The binder covers a surface made mostly of loops on a DUF2237 domain-containing protein from Pseudomonadota. Aromatic side chains lie there among acidic and basic ones, and the 63-residue minibinder meets them with four helices and a loop. All structures and effects on binding described here come from computation, not experiment.

Target: MCYEKNALNVLETKLQPCSINPLTGFYRDGYCKTFNNDVGQHIICSEMNQAFLDFSKTRGNDLITAVPEYNFRGLTPGDRWCLCADRWIEAFNNNIAPTVVLESTNIKMLEKIDFNTLKKFGIEFQNLN

Starting binder: DKLEEVYRLVKKLVERWAKRHPEKVKRSYGESGDYHQAKEQMIGYYSNKHNVDADELYEMVMQ

Backbone model:
């Protein structure tokens, strides 16, 4: 059922789940996977904080308000979610990008941002300069 | 067929969501904005829930 099989993360290892609670990913299987027509590309596993959630809402990407139609409870700080790549990049350009879980971030994210820059936001490398 | 039934359900739910959020439909942030995201999220959720092809459902809904 999963469209993208054997997906790799940005570390070139097997893509790890981003979050089961909340259940994230386009396919609602916990993985930041994409498909051919997925313009939004929900491929970067990010750990939410309040500043980003507030910023994102003001930018027309409301991740706070519940949407019962697709069983979305809204996100709170500490939740992990497969963000749209362009939305993470927007936040990055505004110095408000959230922490990234690199093992759970699809390798396709490197088409949008170079690894050395992305690595600085990785929870796996928290003490990096 | 099952895909057609799921498509009609998603279309109805998108319309219901849109009526509750006219401001989000009006404010265009392109393909990463709230309206487009709502459609994508419903496609993903219901294609998985009802075991139908997500790419086919996407093409029907986003057309």
């Amino acid at each position: 059922m999963c469209y993208e099989k054997n997906a790799l993360n940005v570390l070139e290892t097997k893509l790890q789940p981003c979050s089961i609670n909340p259940l994230t990913g386009f396919y609602r299987d916990g993985y930041c996977k994409t498909f051919n027509n997925d313009v939004g590309q929900h491929i970067i596993c990010s750990e939410m904080n309040q500043a980003f959630l507030d910023f994102s809402k003001t930018r027309g990407n409301d991740l706070i308000t519940a949407v019962p139609e697709y069983n979305f409870r809204g996100l709170t700080p500490g939740d992990r979610w497969c963000l749209c790549a362009d939305r993470w990049i927007e936040a990055f350009n505004n110095n408000i990008a959230p922490t990234v879980v690199l093992e759970s971030t699809n390798i396709k994210m490197l088409e949008k941002i170079d690894f050395n820059t992305l690595k600085k936001f990785g929870i796996e490398f928290q003490n990096l300069n | 067929d099952k895909l057609e039934e799921v498509y009609r359900l998603v279309k109805k739910l998108v319309e219901r969501w849109a009526k509750r959020h006219p401001e989000k439909v009006k404010r265009s942030y392109g393909e990463s904005g709230d309206y487009h995201q709502a459609k994508e999220q419903m496609i993903g959720y219901y294609s998985n829930k009802h075991n139908v092809d997500a790419d086919e459902l996407y093409e029907m809904v986003m057309q």

Each trial changes the baseline, the best design so far, and is compared with it. Changed residues always belong to the binder, and the partners they touch belong to the target.

## Trial 1

R20M/K24R/Y29F/E40A alters R20 and K24, salt-bridged to target E69 and D62; Y29, lying against R59 and G60; and E40, near the like-charged D38. The set is computed to be strongly unfavorable. No reliable complex emerges, so the lost charge at binder position 20 is only one suspect.

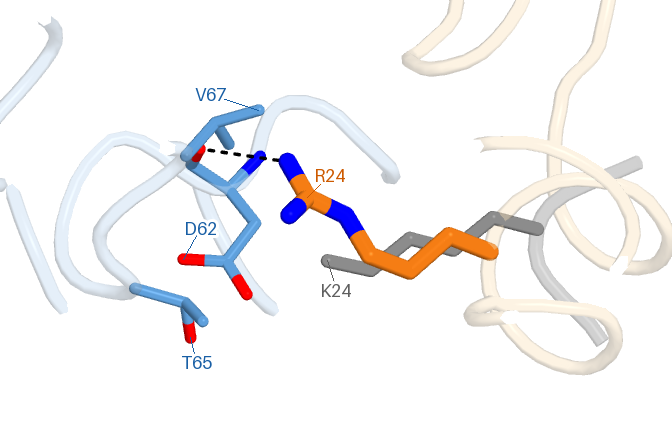
K24R beside target D62, T65 and V67, with the old side chain gray, the new one orange and target residues blue. In every panel, a dashed line is a polar contact in that particular model; the text goes by what most predictions agree on, which may be fewer bonds.

## Trial 2

R20F/D34L replaces the arginine paired with target E69 and an aspartate at the start of helix 3. D34 hydrogen-bonds to the backbone of target G60 and D62 and touches N61. This is computed to be very unfavorable, leaving the binder's placement uncertain. Neither new side chain can form its predecessor's polar bonds, which may explain it.

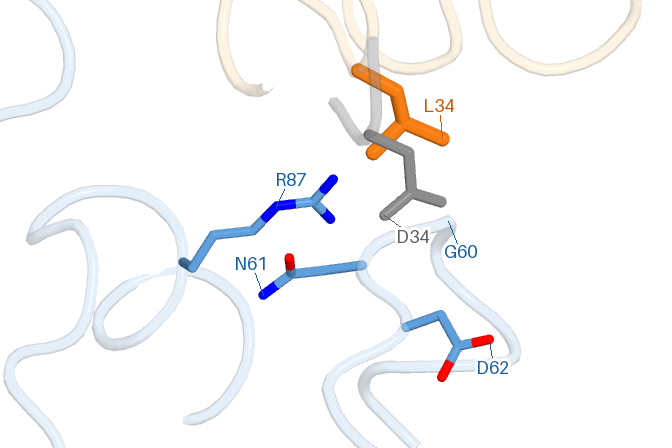
D34L with target G60, N61, D62 and R87.

## Trial 3

In L13A/S32L, the helix 1 leucine touches target E69 and the loop serine hydrogen-bonds to R87. The pair is computed to be favorable and becomes the baseline. A13 still meets E69, while L32 keeps the backbone bond to R87 and rests against D86. Binder W17 trades E69 for V67, and R16 loses its E69 salt bridge. Added nonpolar contact may outweigh the lost bonds.

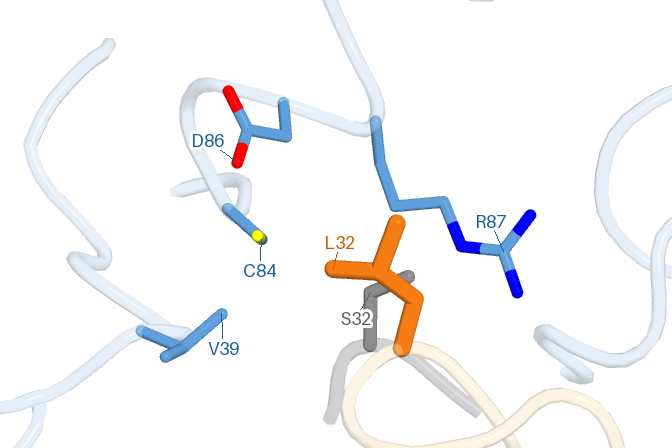
S32L with target V39, C84, D86 and R87.

## Trial 4

D34L/D55N changes the aspartate bonded to target G60 and D62, and a helix 4 aspartate touching F35. The result is computed to be strongly unfavorable. N55 bonds to target Y27, but L34 merely touches G60, and binder K24 loosens against D62. Losing the hydrogen bonds at position 34 is the likelier cause.

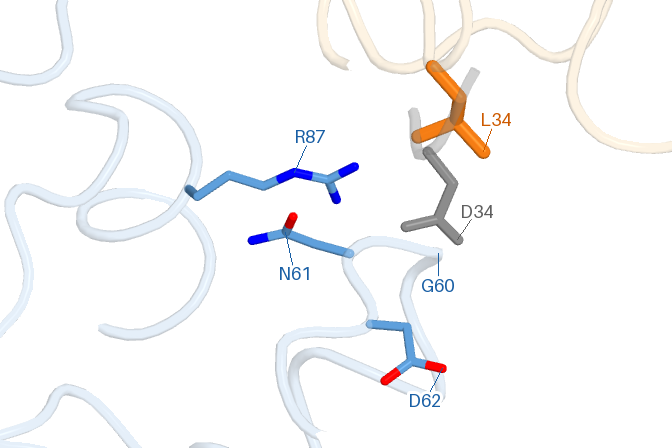
D34L near target G60, N61, D62 and R87.

## Trial 5

R16Y/Y29F/G33V/Y58L involves R16, grazing target E69; Y29, against R59 and G60; G33, just reaching G60 and R87; and Y58, against F35. Together they are computed to be highly unfavorable, with no trustworthy binding mode. Valine might strain a loop that glycine suits, but nothing isolates it.

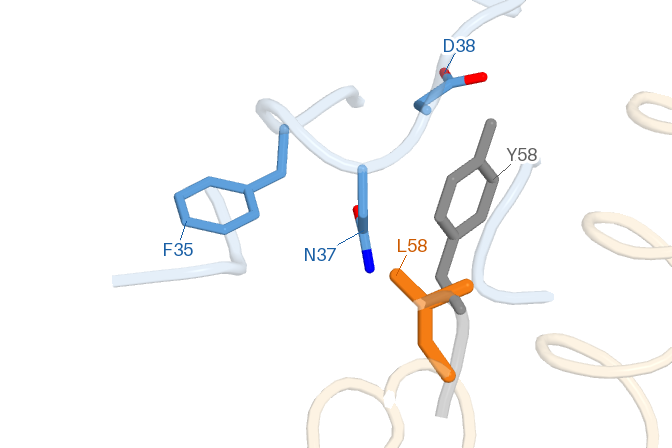
Y58L with target F35, N37 and D38.

## Trial 6

Q41M/Y58K replaces a helix 3 glutamine that bonds to target R28 and touches Y70, plus the tyrosine against F35. It is computed to be unfavorable. M41 meets Y70 and W81, and K58 keeps F35 while bonding to the N37 backbone. These contacts may not repay the lost R28 bond and aromatic ring.

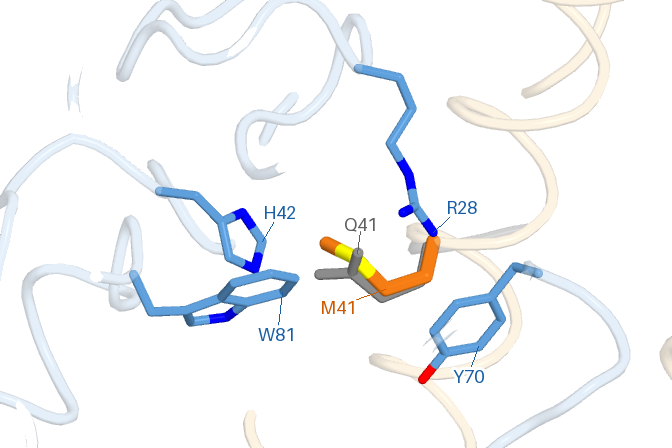
Q41M with target R28, H42, Y70 and W81.

## Trial 7

E40F/A54V enlarges the glutamate near target D38 and the helix 4 alanine against F26 and Y27. The computed effect is about neutral, so the baseline stays. F40 reaches target F26, F35, D38 and H42, V54 keeps the same partners, and binder D55 leaves F35. The contacts do not explain why removing a likely repulsion brings no gain.

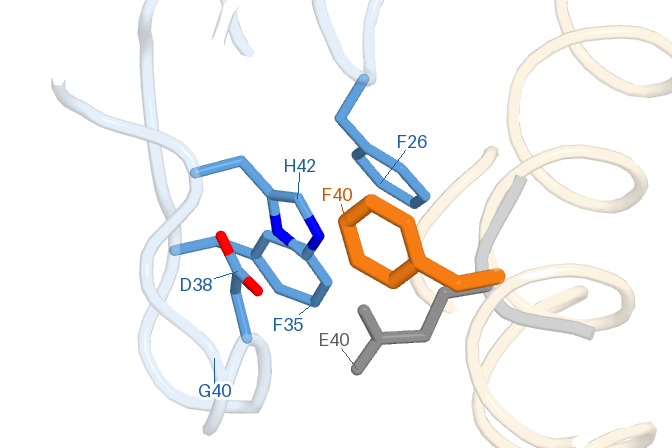
E40F with target F26, F35, D38, G40 and H42.

## Trial 8

E31P/A54F changes a loop glutamate touching target V39 and the alanine against F26 and Y27. This is computed to be favorable, and both changes enter the baseline. Each keeps its partners, while binder L32 shifts from target D86 to C84 and E40 gains F26. Proline may stiffen the loop and phenylalanine may cover the aromatic pair better; their shares cannot be separated.

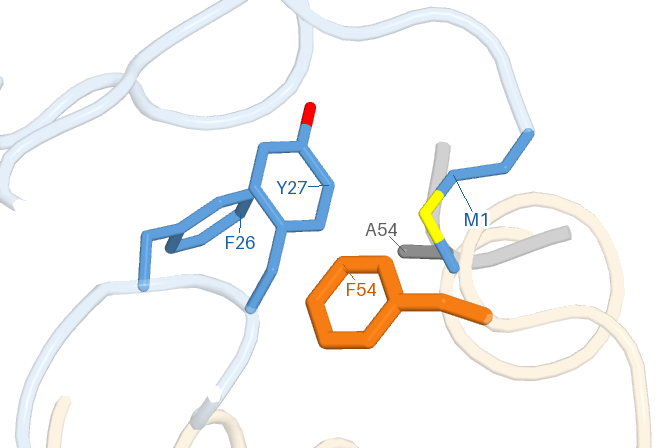
A54F with target M1, F26 and Y27.

## Trial 9

W17R/D34E/Q37L/Y46R alters W17, against target V67; D34, bonded to G60 and D62; Q37, bonded to H42; and Y46, skimming E69. The combination is computed to be strongly unfavorable and yields no dependable complex. Leucine cannot keep the H42 bond, and glutamate may be too long to replace D34.

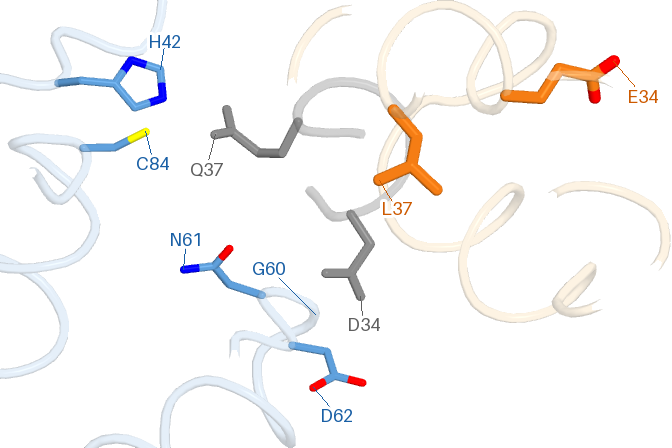
D34E and Q37L laid onto the earlier pose, with target H42, G60, N61, D62 and C84.

## Trial 10

In E40Q/Y45F/N48D/Y58F, E40 touches target F26, Y45 lies against Y70 and N71, N48 bonds to the R28 backbone, and Y58 meets F26 and N37. Though modest-looking, the changes are computed to be very unfavorable. With no credible placement to inspect, the cause stays unknown.

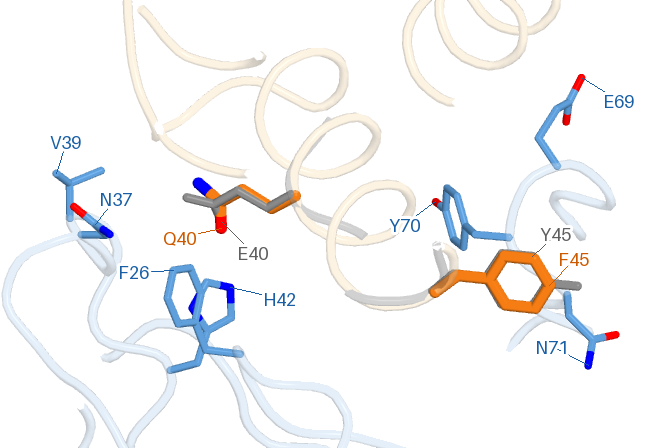
Y45F and E40Q laid onto the earlier pose, with target F26, N37, V39, H42, E69, Y70 and N71.

## Trial 11

L32M/Y45T swaps the leucine against target C84 and R87 and the tyrosine against Y70 and N71. The outcome is computed to be strongly unfavorable. T45 keeps both partners and bonds to the Y70 backbone, but M32 moves to V39 and G40, losing the R87 backbone bond. Binder W17 and K24 also lose V67 and D62, suggesting a shift of the whole binder.

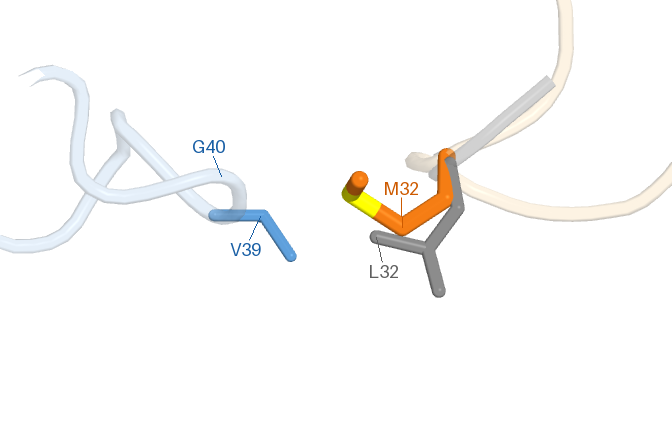
L32M with target V39 and G40, the old binder laid onto the new pose.

## Trial 12

R16Y/E40D/F54Y/D55N involves R16, grazing target E69; E40, near F26 and D38; F54, against F26 and Y27; and D55, bonded to N37 and the C2 backbone. The set is computed to be highly unfavorable, and no convincing complex forms. Burying a hydroxyl at position 54 is one possible cost.

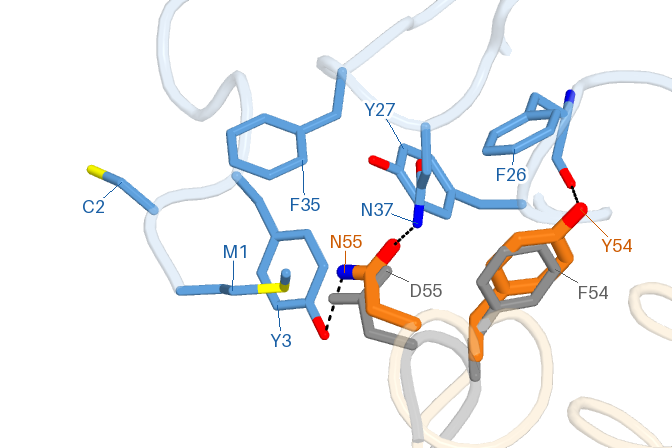
D55N and F54Y with target M1, C2, Y3, F26, Y27, F35 and N37.

## Trial 13

A38W/E40F enlarges a helix 3 alanine that just reaches target Y70 and the glutamate beside F26 and D38. This is computed to be strongly unfavorable, with the binding mode unresolved. Since E40F was tolerated in trial 7, albeit on an earlier baseline, crowding by tryptophan is the main suspect.

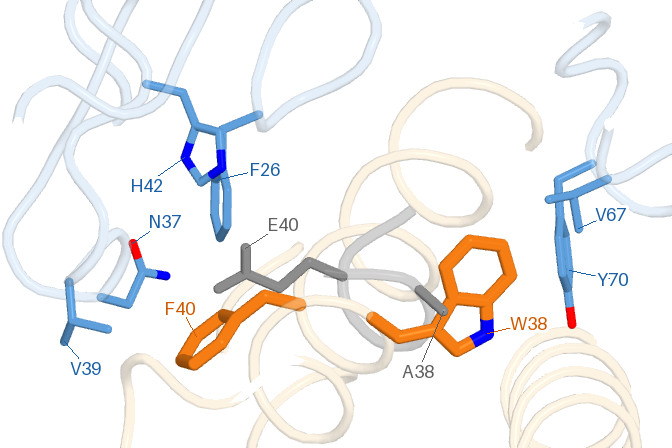
E40F and A38W with target F26, N37, V39, H42, V67 and Y70.

## Trial 14

A38S/Y45H changes that same alanine and the tyrosine against target Y70 and N71. The pair is computed to be unfavorable. S38 still only skims Y70, H45 keeps Y70 but loses N71, and binder L32 loosens against R87. The smaller ring may cover this loop less well.

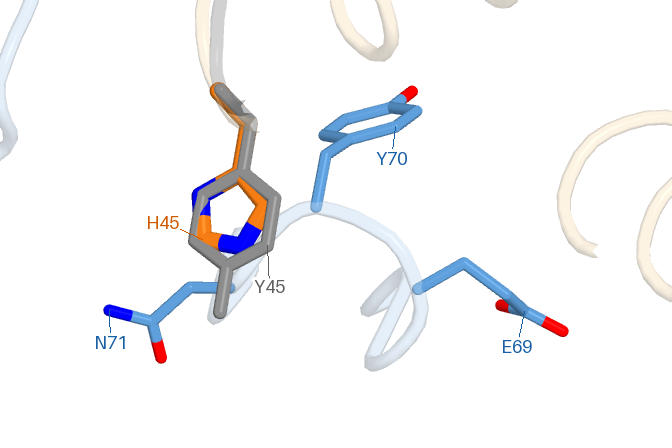
Y45H with target E69, Y70 and N71.

## Trial 15

Q37K/Y45F replaces the glutamine bonded to target H42 and removes the hydroxyl from the tyrosine against Y70 and N71. It is computed to be unfavorable. K37 bonds instead to N61 and the D62 backbone, while F45 keeps both partners. The lost H42 bond may matter, though so may the hydroxyl.

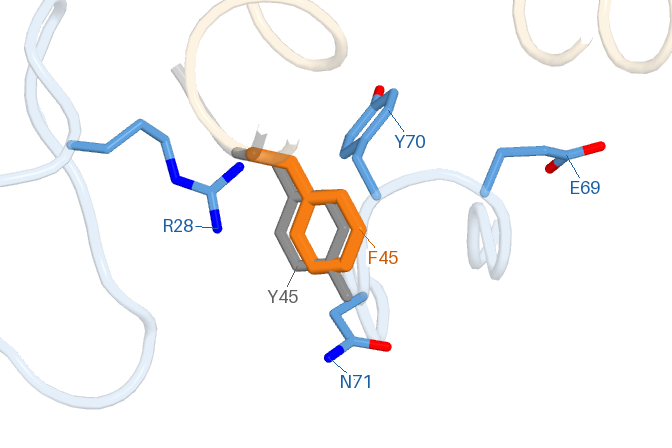
Y45F with target R28, E69, Y70 and N71.

## Trial 16

E15K/K24Y/G44M/F54A alters E15, which has no steady partner; K24, salt-bridged to target D62; G44, grazing R28; and F54, against F26 and Y27. The net effect is computed to be roughly neutral, and nothing is kept. Y24 hydrogen-bonds to D62, A54 retains only Y27, and M44 meets F26 and Y27. Methionine may make up for the missing ring.

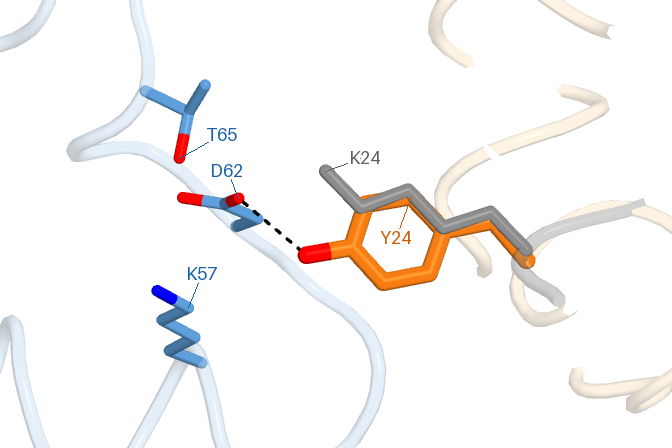
K24Y with target K57, D62 and T65.

## Trial 17

In W17Y/K24Y/Q41F/N48K, W17 touches target V67, K24 pairs with D62, Q41 bonds to R28 and meets Y70 and W81, and N48 bonds to the R28 backbone. The set is computed to be favorable and becomes the baseline. Y17 keeps V67, Y24 hydrogen-bonds to D62, and K48 lies along R28. F41 sits among R28, H42, Y70 and W81. Its flat ring plausibly suits these neighbors better than the methionine of trial 6, though it is never tested alone.

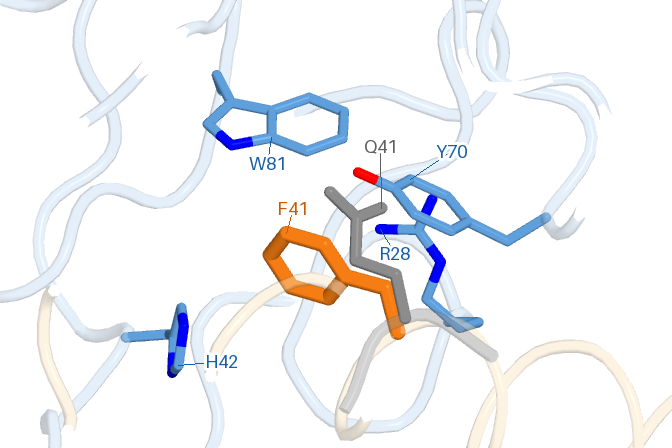
Q41F with target R28, H42, Y70 and W81.

## Trial 18

R20K/L32D/D34E/E40S changes R20, paired with target E69; L32, against C84 and bonded to R87; D34, bonded to G60 and D62; and E40, beside F26 and D38. This is computed to be very unfavorable, without a reliable complex. Lengthening D34 and putting a charge against C84 are both plausible causes.

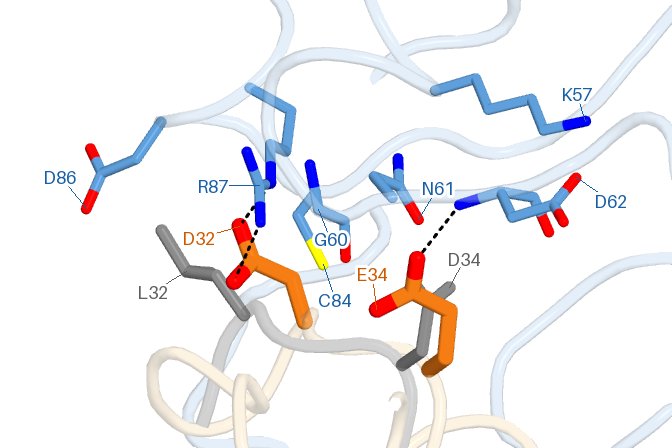
L32D and D34E with target K57, G60, N61, D62, C84, D86 and R87.

## What the target wants

The best design comes from trial 17 and carries L13A/W17Y/K24Y/E31P/S32L/Q41F/N48K/A54F. Its interface is modelled with confidence, and it is computed to be far more favorable than the start.

Final binder: DKLEEVYRLVKKAVERYAKRHPEYVKRSYGPLGDYHQAKEFMIGYYSKKHNVDFDELYEMVMQ

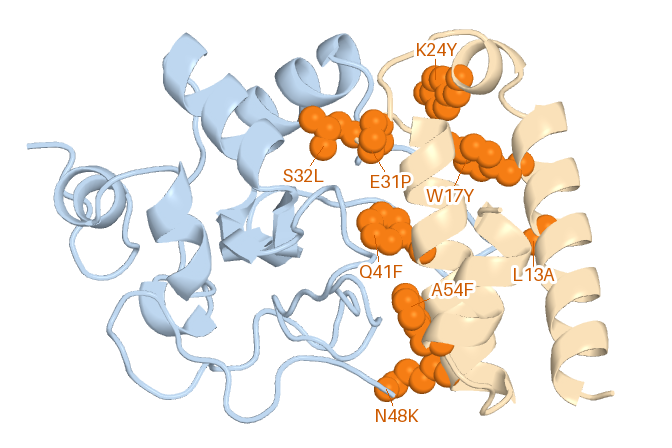
The final complex, target pale blue and binder pale orange, with side chains that differ from the start as orange spheres.

Because changes always came in groups, each preference is an inference. The predictions favor aromatic side chains against the target's aromatic patches: binder F41 among target R28, H42, Y70 and W81, Y45 against Y70 and N71, and F54 and Y58 around F26. In the binder's loop, they favor P31 against target V39 and L32 against C84.

They also favor keeping several polar anchors: the short binder D34 at the target's G60–D62 backbone, Q37 at H42, and R20 at E69. Target D62 accepts either lysine or tyrosine from binder position 24.

The predictions argue against replacing binder D34 or Y45, since every variant doing so is computed to be unfavorable. They also discourage a bulky residue at position 38 and methionine or aspartate at 32. No variant that removes the acid at position 40 shows a gain, despite its closeness to target D38.